Client: What surface does this nanobody cover on the FKBP-type PPIase domain of FK506-binding protein 4 from Cryptococcus neoformans?

Consultant: It covers a pocket lined with aromatic side chains, plus the strands and loops around it. The structures and binding effects, however believable, are computed rather than measured.

Client: The target sequence is: GKRLGMRYIGKLTNGKQFDANTSGKPFSFVLGKGEVIRGWDEGLAGMAVGGERRLTIPAALAYGNQKIPGIPKNSTLKFDVKLVSIN

The starting binder is: EVQLVESGGGLVQPGGSLRLSCAASGFTLSGYTMAWYRQAPGKGRELVAGILRNGSTDYADSVKGRFTISRDNAKNTLYLQMNSLRPEDTAVYYCAARRLLLSGAGGESGYWGQGTLVTVSS

Co-folded model of the target and the binder:
């Protein structure tokens, strides 16, 4: 239920970047409330501020069989993430 | 208030060209993944072209080499240049804005325009 501020780089398994937040205002969301893909709600639990993780998120915990711009159907997503704030 | 307003649709002969525009208001277009979708009569909505926040583009195979997606951040406007049009391109074209990662539980996963009709016919 805490609001996290995140830096991240998101890539497909072939290394192609589809999204990032590496400067400016951090990406903000409330953890565990379904505001983000399920792989983030599960994969970011228990992080401390300043912590970094590498997430590999199977399609079932991301976009499934949906075609999203830049993300093919049934894609596994990789994220490098850094937690910069908890409020 | 967030709005996406498409324009530039119309009737065009096969082999012709059209340029669609999508004016965004209430948000900064460059902060979103932007896309054009289309829906032909009796068919589902399909992704036509997308442009990511980093400027990378993605196209449906059926339009590669004929359509070009672009954006003008200063005008807060998305474009679709459609060349070498075919009768199969006839559809309502929709502009969409999406923040990746957001899954929609907070009501913020994306915005849609009302659509603009493109008819390719002799």
């Amino acid at each position: 239920g805490k609001r996290l501020g995140m830096r991240y780089i998101g890539k497909l398994t072939n290394g192609k970047q589809f999204d990032a937040n590496t400067s400016g205002k951090p990406f903000s969301f409330v953890l565990g409330k379904g505001e983000v893909i399920r792989g983030w709600d599960e994969g970011l639990a228990g992080m401390a501020v300043g912590g970094e993780r590498r997430l590999t998120i199977p399609a079932a915990l991301a976009y499934g069989n949906q075609k999203i711009p830049g993300i093919p159907k049934n894609s596994t997503l990789k994220f490098d993430v850094k937690l910069v704030s908890i409020n | 208030e967030v709005q996406l307003v498409e324009s530039g649709g119309g009737l065009v002969q096969p082999g012709g060209s059209l340029r669609l525009s999508c004016a965004a208001s209430g948000f900064t277009l460059s902060g979103y993944t932007m896309a054009w979708y289309r829906q032909a009569p009796g068919k589902g909505r399909e992704l036509v072209a997308g442009i990511l926040r980093n400027g990378s583009t993605d196209y449906a195979d059926s339009v590669k080499g004929r359509f070009t997606i672009s954006r003008d951040n200063a005008k807060n406007t998305l474009y679709l240049q459609m060349n070498s049009l075919r009768p199969e391109d006839t559809a309502v074209y929709y502009c969409a804005a999406r923040r990746l990662l957001l899954s929609g539980a907070g009501g913020e996963s994306g915005y849609w325009g009302q659509g603009t009709l493109v008819t390719v016919s002799s």

Consultant: Numbering is sequential along each chain, not by an antibody scheme. Every edit is in the binder, and three-letter residues are the target's unless marked otherwise. Each mutant is compared with the parent sequence, the best design so far.

Client: What about threonine 33 to asparagine, arginine 53 to aspartate and leucine 100 to proline? Threonine touches Pro69 and leucine Asp19, while arginine salt-bridges Asp19 and hydrogen-bonds to Ala20's backbone.

Consultant: Predicted affinity is far lower, and no reliable binding arrangement emerges. Aspartate may repel Asp19, though any of the edits could contribute.

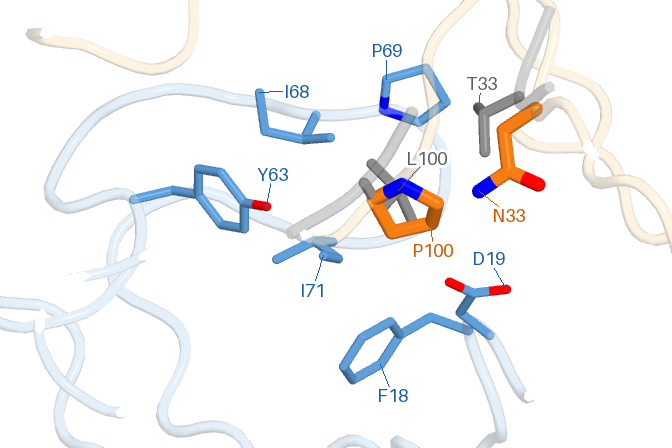
Leucine 100 to proline and threonine 33 to asparagine, old side chains gray and new orange, with target residues including Asp19 and Pro69 in blue. Only one of the repeated predictions is pictured each time, with dashes for its possible hydrogen bonds; only those that persist from model to model count as bonds in the text.

Client: And leucine 102 to asparagine with serine 103 to leucine? Leucine rests on Phe27; serine touches Val36 and hydrogen-bonds to the Gly34 and Glu35 backbones.

Consultant: Computed binding goes down. Asparagine only grazes Phe27 and Glu35, and the new leucine meets Tyr63. Losing greasy packing and both hydrogen bonds probably outweighs that contact.

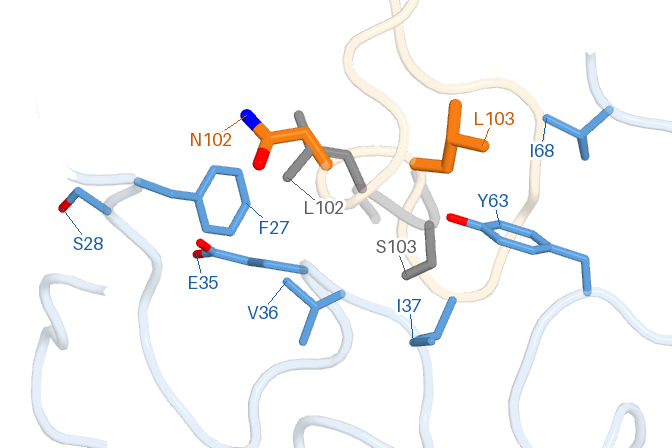
Serine 103 to leucine and leucine 102 to asparagine, near Phe27, Glu35 and Tyr63.

Client: Leucine 100 to arginine and glycine 104 to tyrosine? Leucine touches Asp19; glycine has no steady partner.

Consultant: Computed binding goes down sharply. The binder shifts, arginine lies against Phe27, and tyrosine bonds backbone to backbone with Glu35. Binder Leu102 takes pocket contacts as binder Leu101 loses them, suggesting a poorly reseated CDR3 loop.

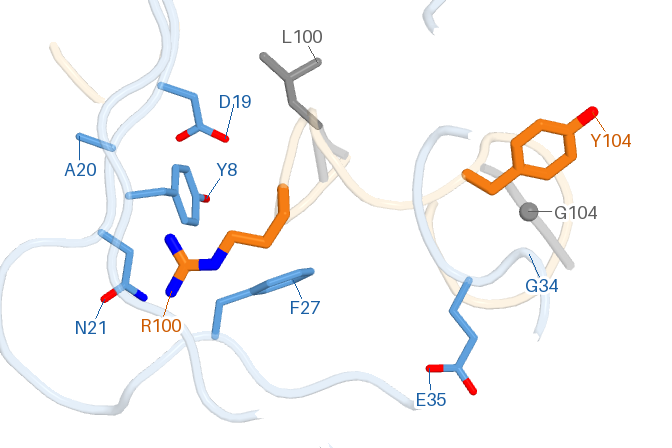
Leucine 100 to arginine and glycine 104 to tyrosine, near Asp19, Phe27 and Glu35.

Client: Leucine 101 to proline, glycine 104 to leucine and glycine 106 to asparagine? The glycines lack steady contacts. Leucine sits among Tyr8, Phe27, Ile37, Trp40 and Phe79, its backbone hydrogen-bonding to Ile37 and Tyr63.

Consultant: Predicted affinity is higher, and this becomes the parent sequence. Proline keeps both bonds and still touches Tyr8, Phe27 and Trp40. The new leucine reaches Tyr63 and Gln66, and asparagine hydrogen-bonds to Glu35's backbone. Elsewhere, binder Ala35, Tyr37 and Leu100 gain contacts with Pro69, Lys67 and Tyr8 respectively. Adding proline while replacing flexible glycines plausibly stiffens the loop and widens its grip.

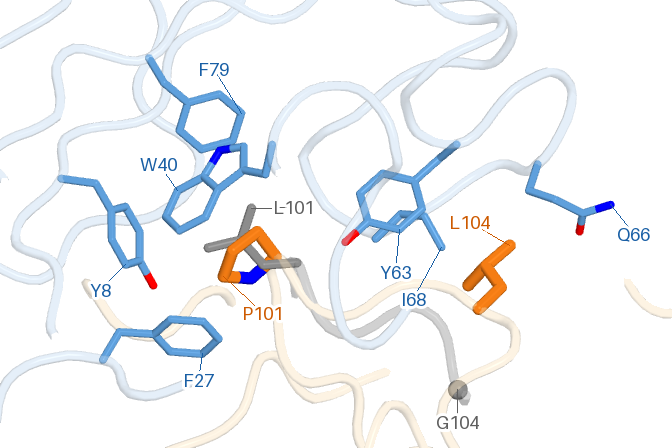
Leucine 101 to proline and glycine 104 to leucine, near Trp40, Tyr63 and Gln66.

Client: Arginine 99 to tryptophan, leucine 100 to isoleucine and proline 101 to tryptophan? Arginine grazes Phe27, leucine now contacts Tyr8, Phe18, Asp19 and Tyr63, and proline occupies the pocket.

Consultant: This mutant has much lower predicted affinity. Binder Trp99 meets Phe27 and isoleucine meets Ile68, but binder Trp101 lies against Phe18, Asp19 and Ile71, apparently too bulky for proline's place.

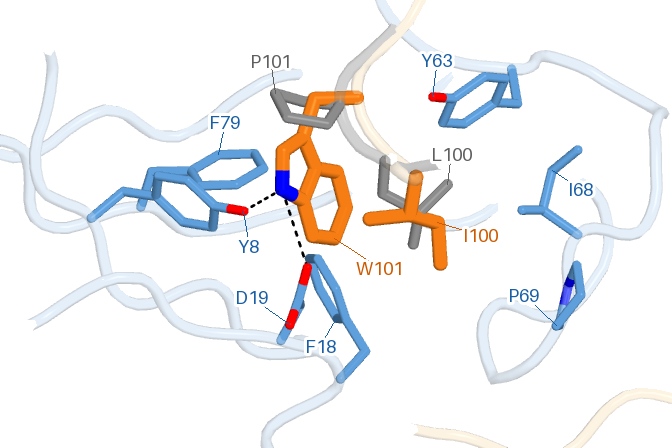
Proline 101 to tryptophan and leucine 100 to isoleucine, near Phe18, Asp19 and Ile68.

Client: Glycine 31 to serine, proline 101 to leucine and serine 103 to arginine? Glycine has no partner, proline is in the pocket, and serine holds Gly34 through Val36.

Consultant: Computed binding goes far down. The new serine stays free, leucine regains its pocket contacts, and arginine keeps both hydrogen bonds. The cost may be indirect, since binder Leu100 loses Tyr8 and Phe18.

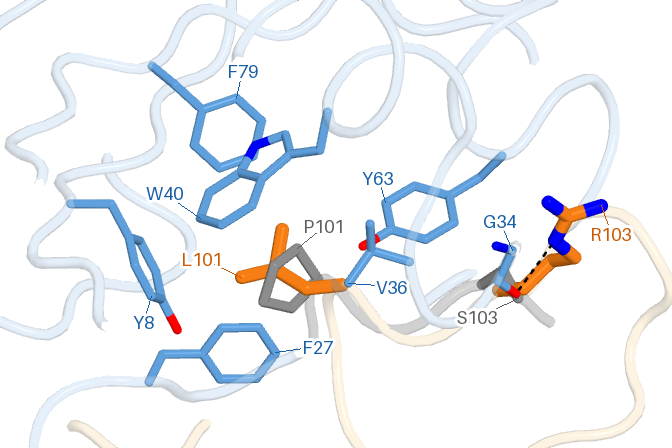
Proline 101 to leucine and serine 103 to arginine, near Val36, Trp40 and Phe79.

Client: What of leucine 52 to valine with proline 101 to valine? Leucine spans Phe18, Pro69 and Gly70; proline holds the pocket.

Consultant: Predicted affinity is much lower. Binder Val52 reaches only Pro69, and binder Val101 fits the pocket but lacks the Tyr63 bond. Shorter reach and altered backbone geometry may both matter.

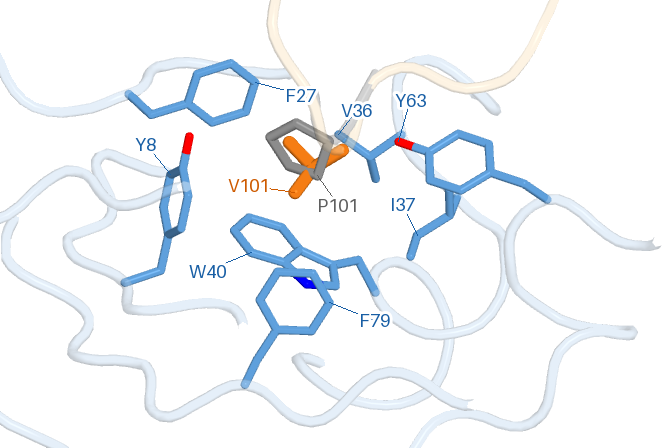
Proline 101 to valine, among Phe27, Trp40 and Tyr63.

Client: Arginine 98 to phenylalanine and glycine 110 to serine? Arginine just brushes Ile68, and glycine makes no lasting contact.

Consultant: Computed binding goes up, so both edits join the parent sequence. Phenylalanine lies against Ile68 and Pro69, a nonpolar patch that probably prefers a ring to a charge; serine finds no partner. Binder Pro101 gains Phe79 and binder Leu104 gains Ile68, although binder Ser103 loses its Gly34 bond.

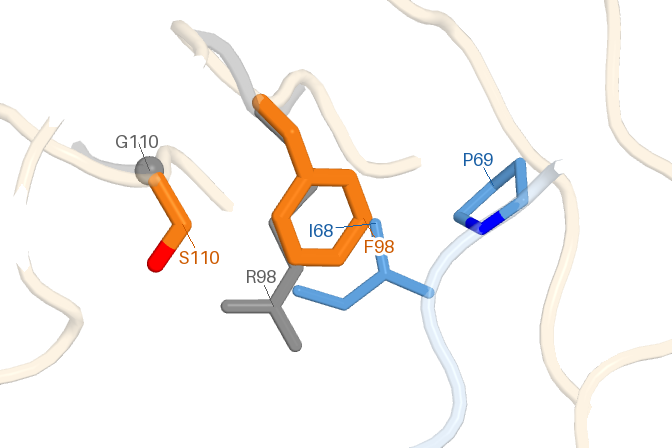
Arginine 98 to phenylalanine and glycine 110 to serine, with Ile68 and Pro69.

Client: Arginine 53 to glycine and arginine 99 to phenylalanine? The first holds Asp19 and Ala20; the second skims Phe27.

Consultant: Predicted affinity ends up far lower. Neither replacement makes a steady contact, so the missing salt bridge and hydrogen bond are the likely cause.

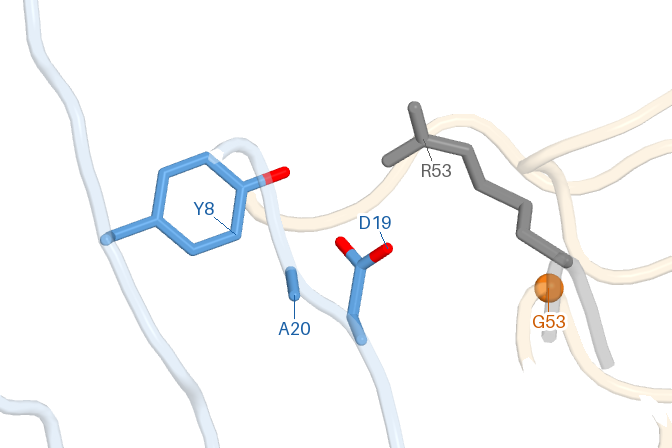
Arginine 53 to glycine, near Asp19 and Ala20.

Client: Arginine 53 to isoleucine, asparagine 54 to tyrosine and serine 103 to leucine? Arginine pairs with Asp19, asparagine grazes Gln17, and serine holds Glu35 and Val36.

Consultant: Computed binding goes down steeply. Isoleucine merely brushes Asp19, and tyrosine Ala20. Leucine touches Glu35 and Val36, but both it and binder Asn106 lack their positions' bonds to Glu35. Crowding there may compound the lost salt bridge.

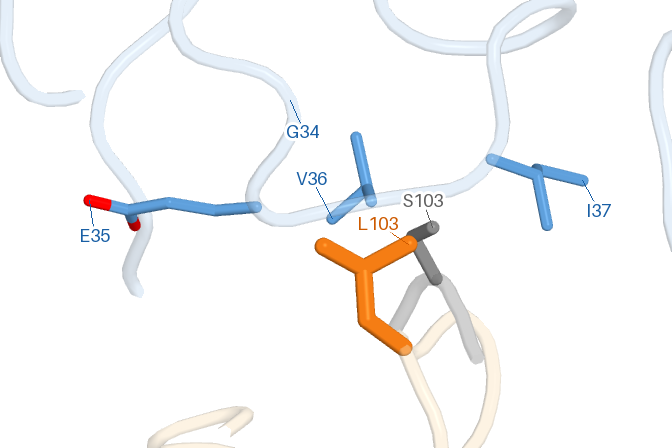
Serine 103 to leucine, beside Glu35 and Val36.

Client: Leucine 29 to isoleucine, glycine 107 to proline and serine 109 to glycine? None steadily touches the target.

Consultant: Predicted affinity is higher, and all three are carried forward. The replacements also lack steady contacts, though binder Asp58 gains Pro69. Contacts hardly explain this; a change in loop shape is possible.

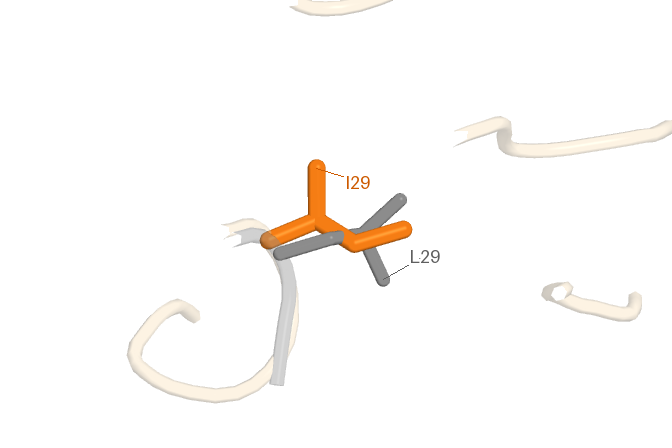
Leucine 29 to isoleucine, with no target residue near enough to draw.

Client: Proline 101 to leucine, leucine 104 to glycine and asparagine 106 to tyrosine? Proline occupies the pocket, leucine covers Tyr63, Gln66 and Ile68, and asparagine bonds to Glu35.

Consultant: The result is much lower predicted affinity. The new leucine adds packing against Ile37, but glycine leaves its patch bare, and tyrosine touches Glu35 without bonding. A fuller pocket apparently cannot repay losses around the rim.

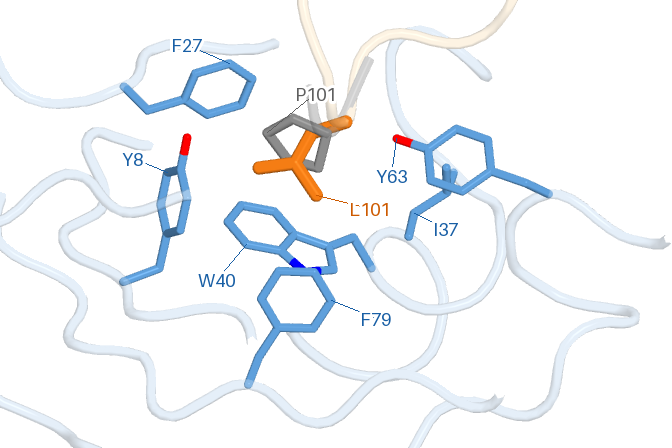
Proline 101 to leucine, among Ile37, Trp40 and Phe79.

Client: How about arginine 53 to tyrosine, arginine 99 to serine and asparagine 106 to tyrosine? Their main partners are Asp19, Phe27 (faintly) and Glu35.

Consultant: Computed binding goes down. Binder Tyr53 hydrogen-bonds to Gln17 and lies along Phe18, Asp19 and Ala20, perhaps partly offsetting the lost salt bridge. Serine still skims Phe27, and binder Tyr106 lacks the Glu35 bond.

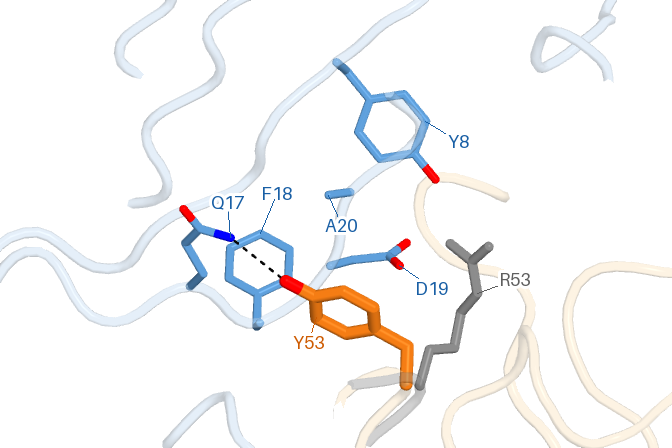
Arginine 53 to tyrosine, near Gln17, Phe18 and Asp19.

Client: Threonine 33 to isoleucine, arginine 53 to serine and arginine 99 to glutamine? In order, they touch Pro69, pair with Asp19 and brush Phe27.

Consultant: Predicted affinity is lower for this mutant. Isoleucine and glutamine preserve the old contacts, but serine scarcely reaches Asp19, and binder Leu100 loses Asp19 and Ile68. Serine probably lacks the length and charge needed.

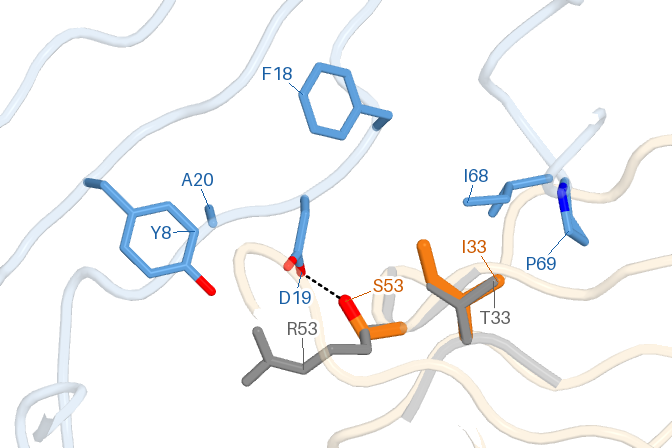
Threonine 33 to isoleucine and arginine 53 to serine, near Pro69 and Asp19.

Client: Arginine 53 to histidine and leucine 104 to glutamine? Arginine holds Asp19 and Ala20; leucine covers Tyr63, Gln66 and Ile68.

Consultant: Computed binding goes a long way down. Histidine only grazes arginine's partners. Glutamine hydrogen-bonds to Gln66 and Tyr63's backbone but loses Ile68. Such bonds may gain little, because they replace bonds to water.

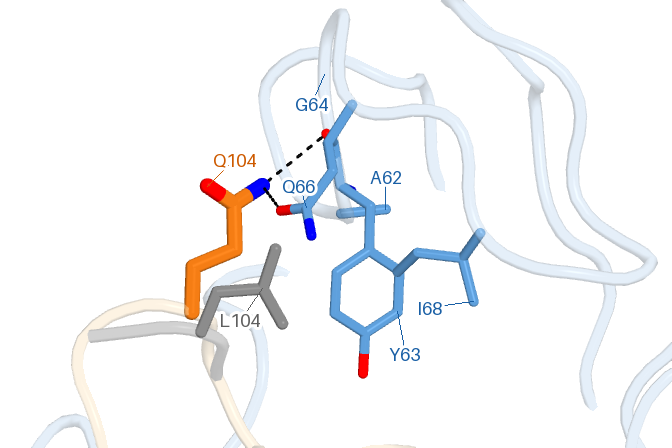
Leucine 104 to glutamine, near Tyr63, Gln66 and Ile68.

Client: Phenylalanine 98 to glycine, leucine 100 to methionine and serine 103 to leucine? Phenylalanine covers Ile68 and Pro69, leucine's partners include Phe18 and Tyr63, and serine holds Glu35 and Val36.

Consultant: Predicted affinity is far lower. The binder moves, glycine and methionine make no steady contact, and the new leucine meets Phe27. Binder Pro101 loses its Ile37 bond, suggesting that the loop depends on these flanking supports.

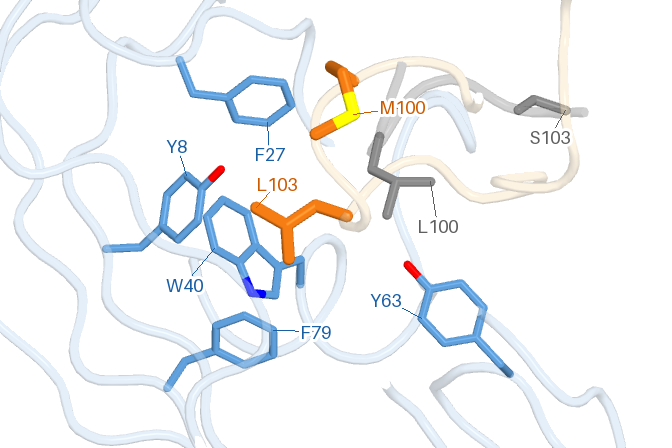
Leucine 100 to methionine and serine 103 to leucine, near Phe27 and Tyr63, with the old binder overlaid on the new pose.

Client: Isoleucine 51 to valine, arginine 53 to histidine and leucine 102 to aspartate? Isoleucine brushes Pro69, arginine pairs with Asp19, and leucine contacts Phe27 and Tyr63.

Consultant: Computed binding goes down heavily. Valine loses touch, histidine hydrogen-bonds to Asp19 without a salt bridge, and aspartate keeps leucine's contacts. A charge against nonpolar Phe27 is probably costly, as is the weaker Asp19 pairing.

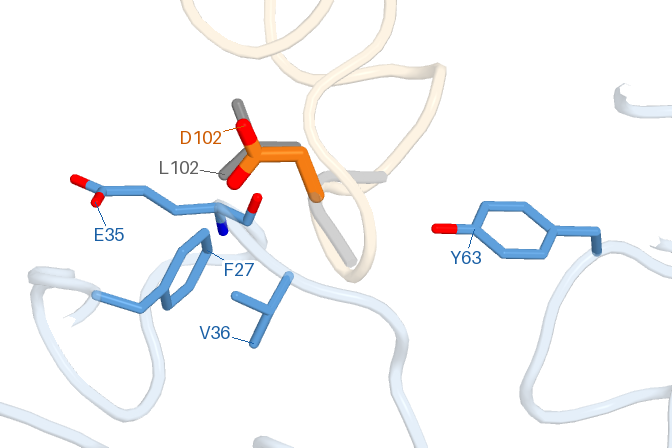
Leucine 102 to aspartate, near Phe27 and Tyr63.

Client: Glycine 50 to alanine, asparagine 54 to aspartate and phenylalanine 98 to methionine? Glycine skims Pro69, asparagine skims Gln17, and phenylalanine covers Ile68 and Pro69.

Consultant: Predicted affinity comes out much lower. Alanine and methionine both touch Pro69, but methionine misses Ile68, and aspartate has no partner. Binder Ala35 and Asp58 lose Pro69, hinting at a disturbed fit around it.

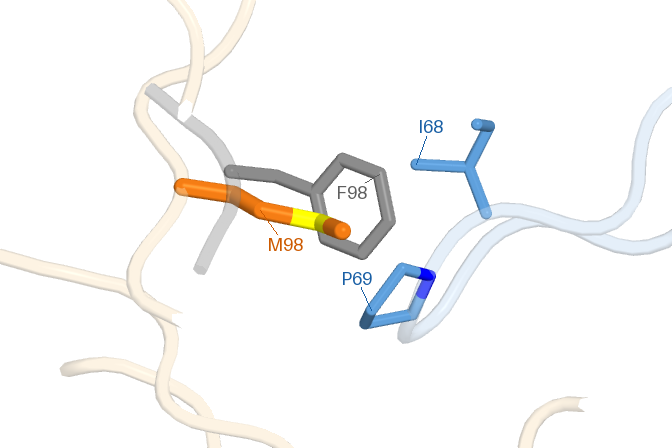
Phenylalanine 98 to methionine, beside Ile68 and Pro69.

Client: Alanine 35 to valine, aspartate 58 to tryptophan and serine 103 to alanine? The first two touch Pro69, aspartate also salt-bridges Lys67 and bonds to Gly70's backbone, and serine holds Glu35 and Val36.

Consultant: Computed binding goes down greatly. Valine and the new alanine retain their predecessors' contacts, but tryptophan only brushes Pro69, and binder Leu52 and Phe98 lose packing. Giving up aspartate's polar bonds for bulk seems the likeliest cause.

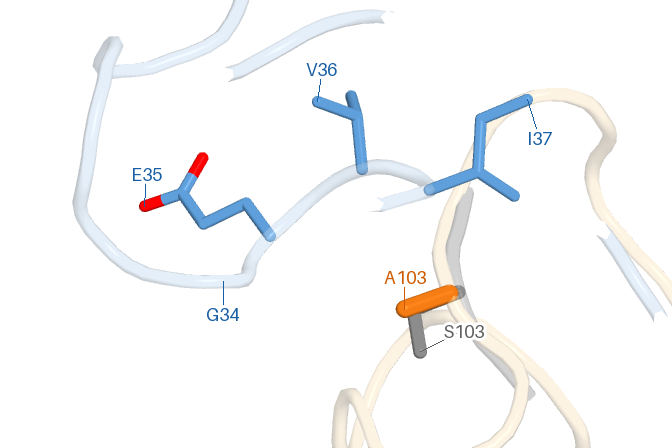
Serine 103 to alanine, beside Glu35 and Val36.

Client: Which design is best overall?

Consultant: It carries binder Ile29, Phe98, Pro101, Leu104, Asn106, Pro107, Gly109 and Ser110. Its interface is confidently modelled, and its predicted affinity is far higher than the starting binder's: EVQLVESGGGLVQPGGSLRLSCAASGFTISGYTMAWYRQAPGKGRELVAGILRNGSTDYADSVKGRFTISRDNAKNTLYLQMNSLRPEDTAVYYCAAFRLPLSLANPEGSYWGQGTLVTVSS

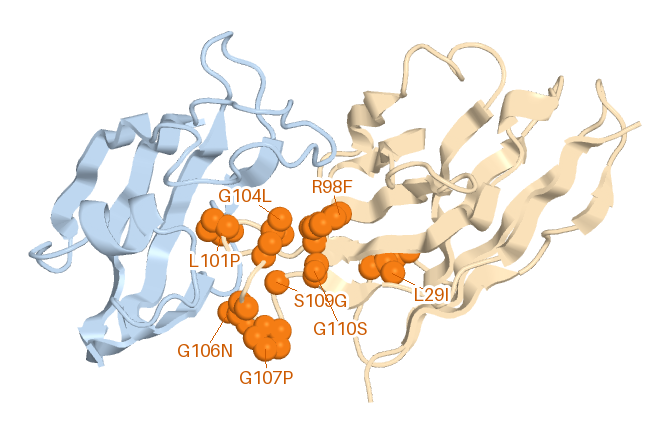
The final complex, target pale blue and binder pale orange, with changed side chains as orange spheres.

Client: So what does this target want from a binder?

Consultant: The edits come in groups, so individual preferences are inferences. In the aromatic pocket, the predictions favor a compact proline at binder position 101, with backbone bonds to Ile37 and Tyr63. Around it they favor leucines at binder positions 100, 102 and 104, and an aromatic ring at 98 against Ile68 and Pro69. Along Glu35 they favor a small side chain at binder position 103 and a hydrogen-bonding asparagine at 106. They also favor two charge pairs: binder Arg53 with Asp19, and binder Asp58 with Lys67.

They argue against breaking either pair, adding bulk at binder positions 101 or 103, putting polar side chains at 102, or trimming away the nonpolar contacts at 52, 98 and 104.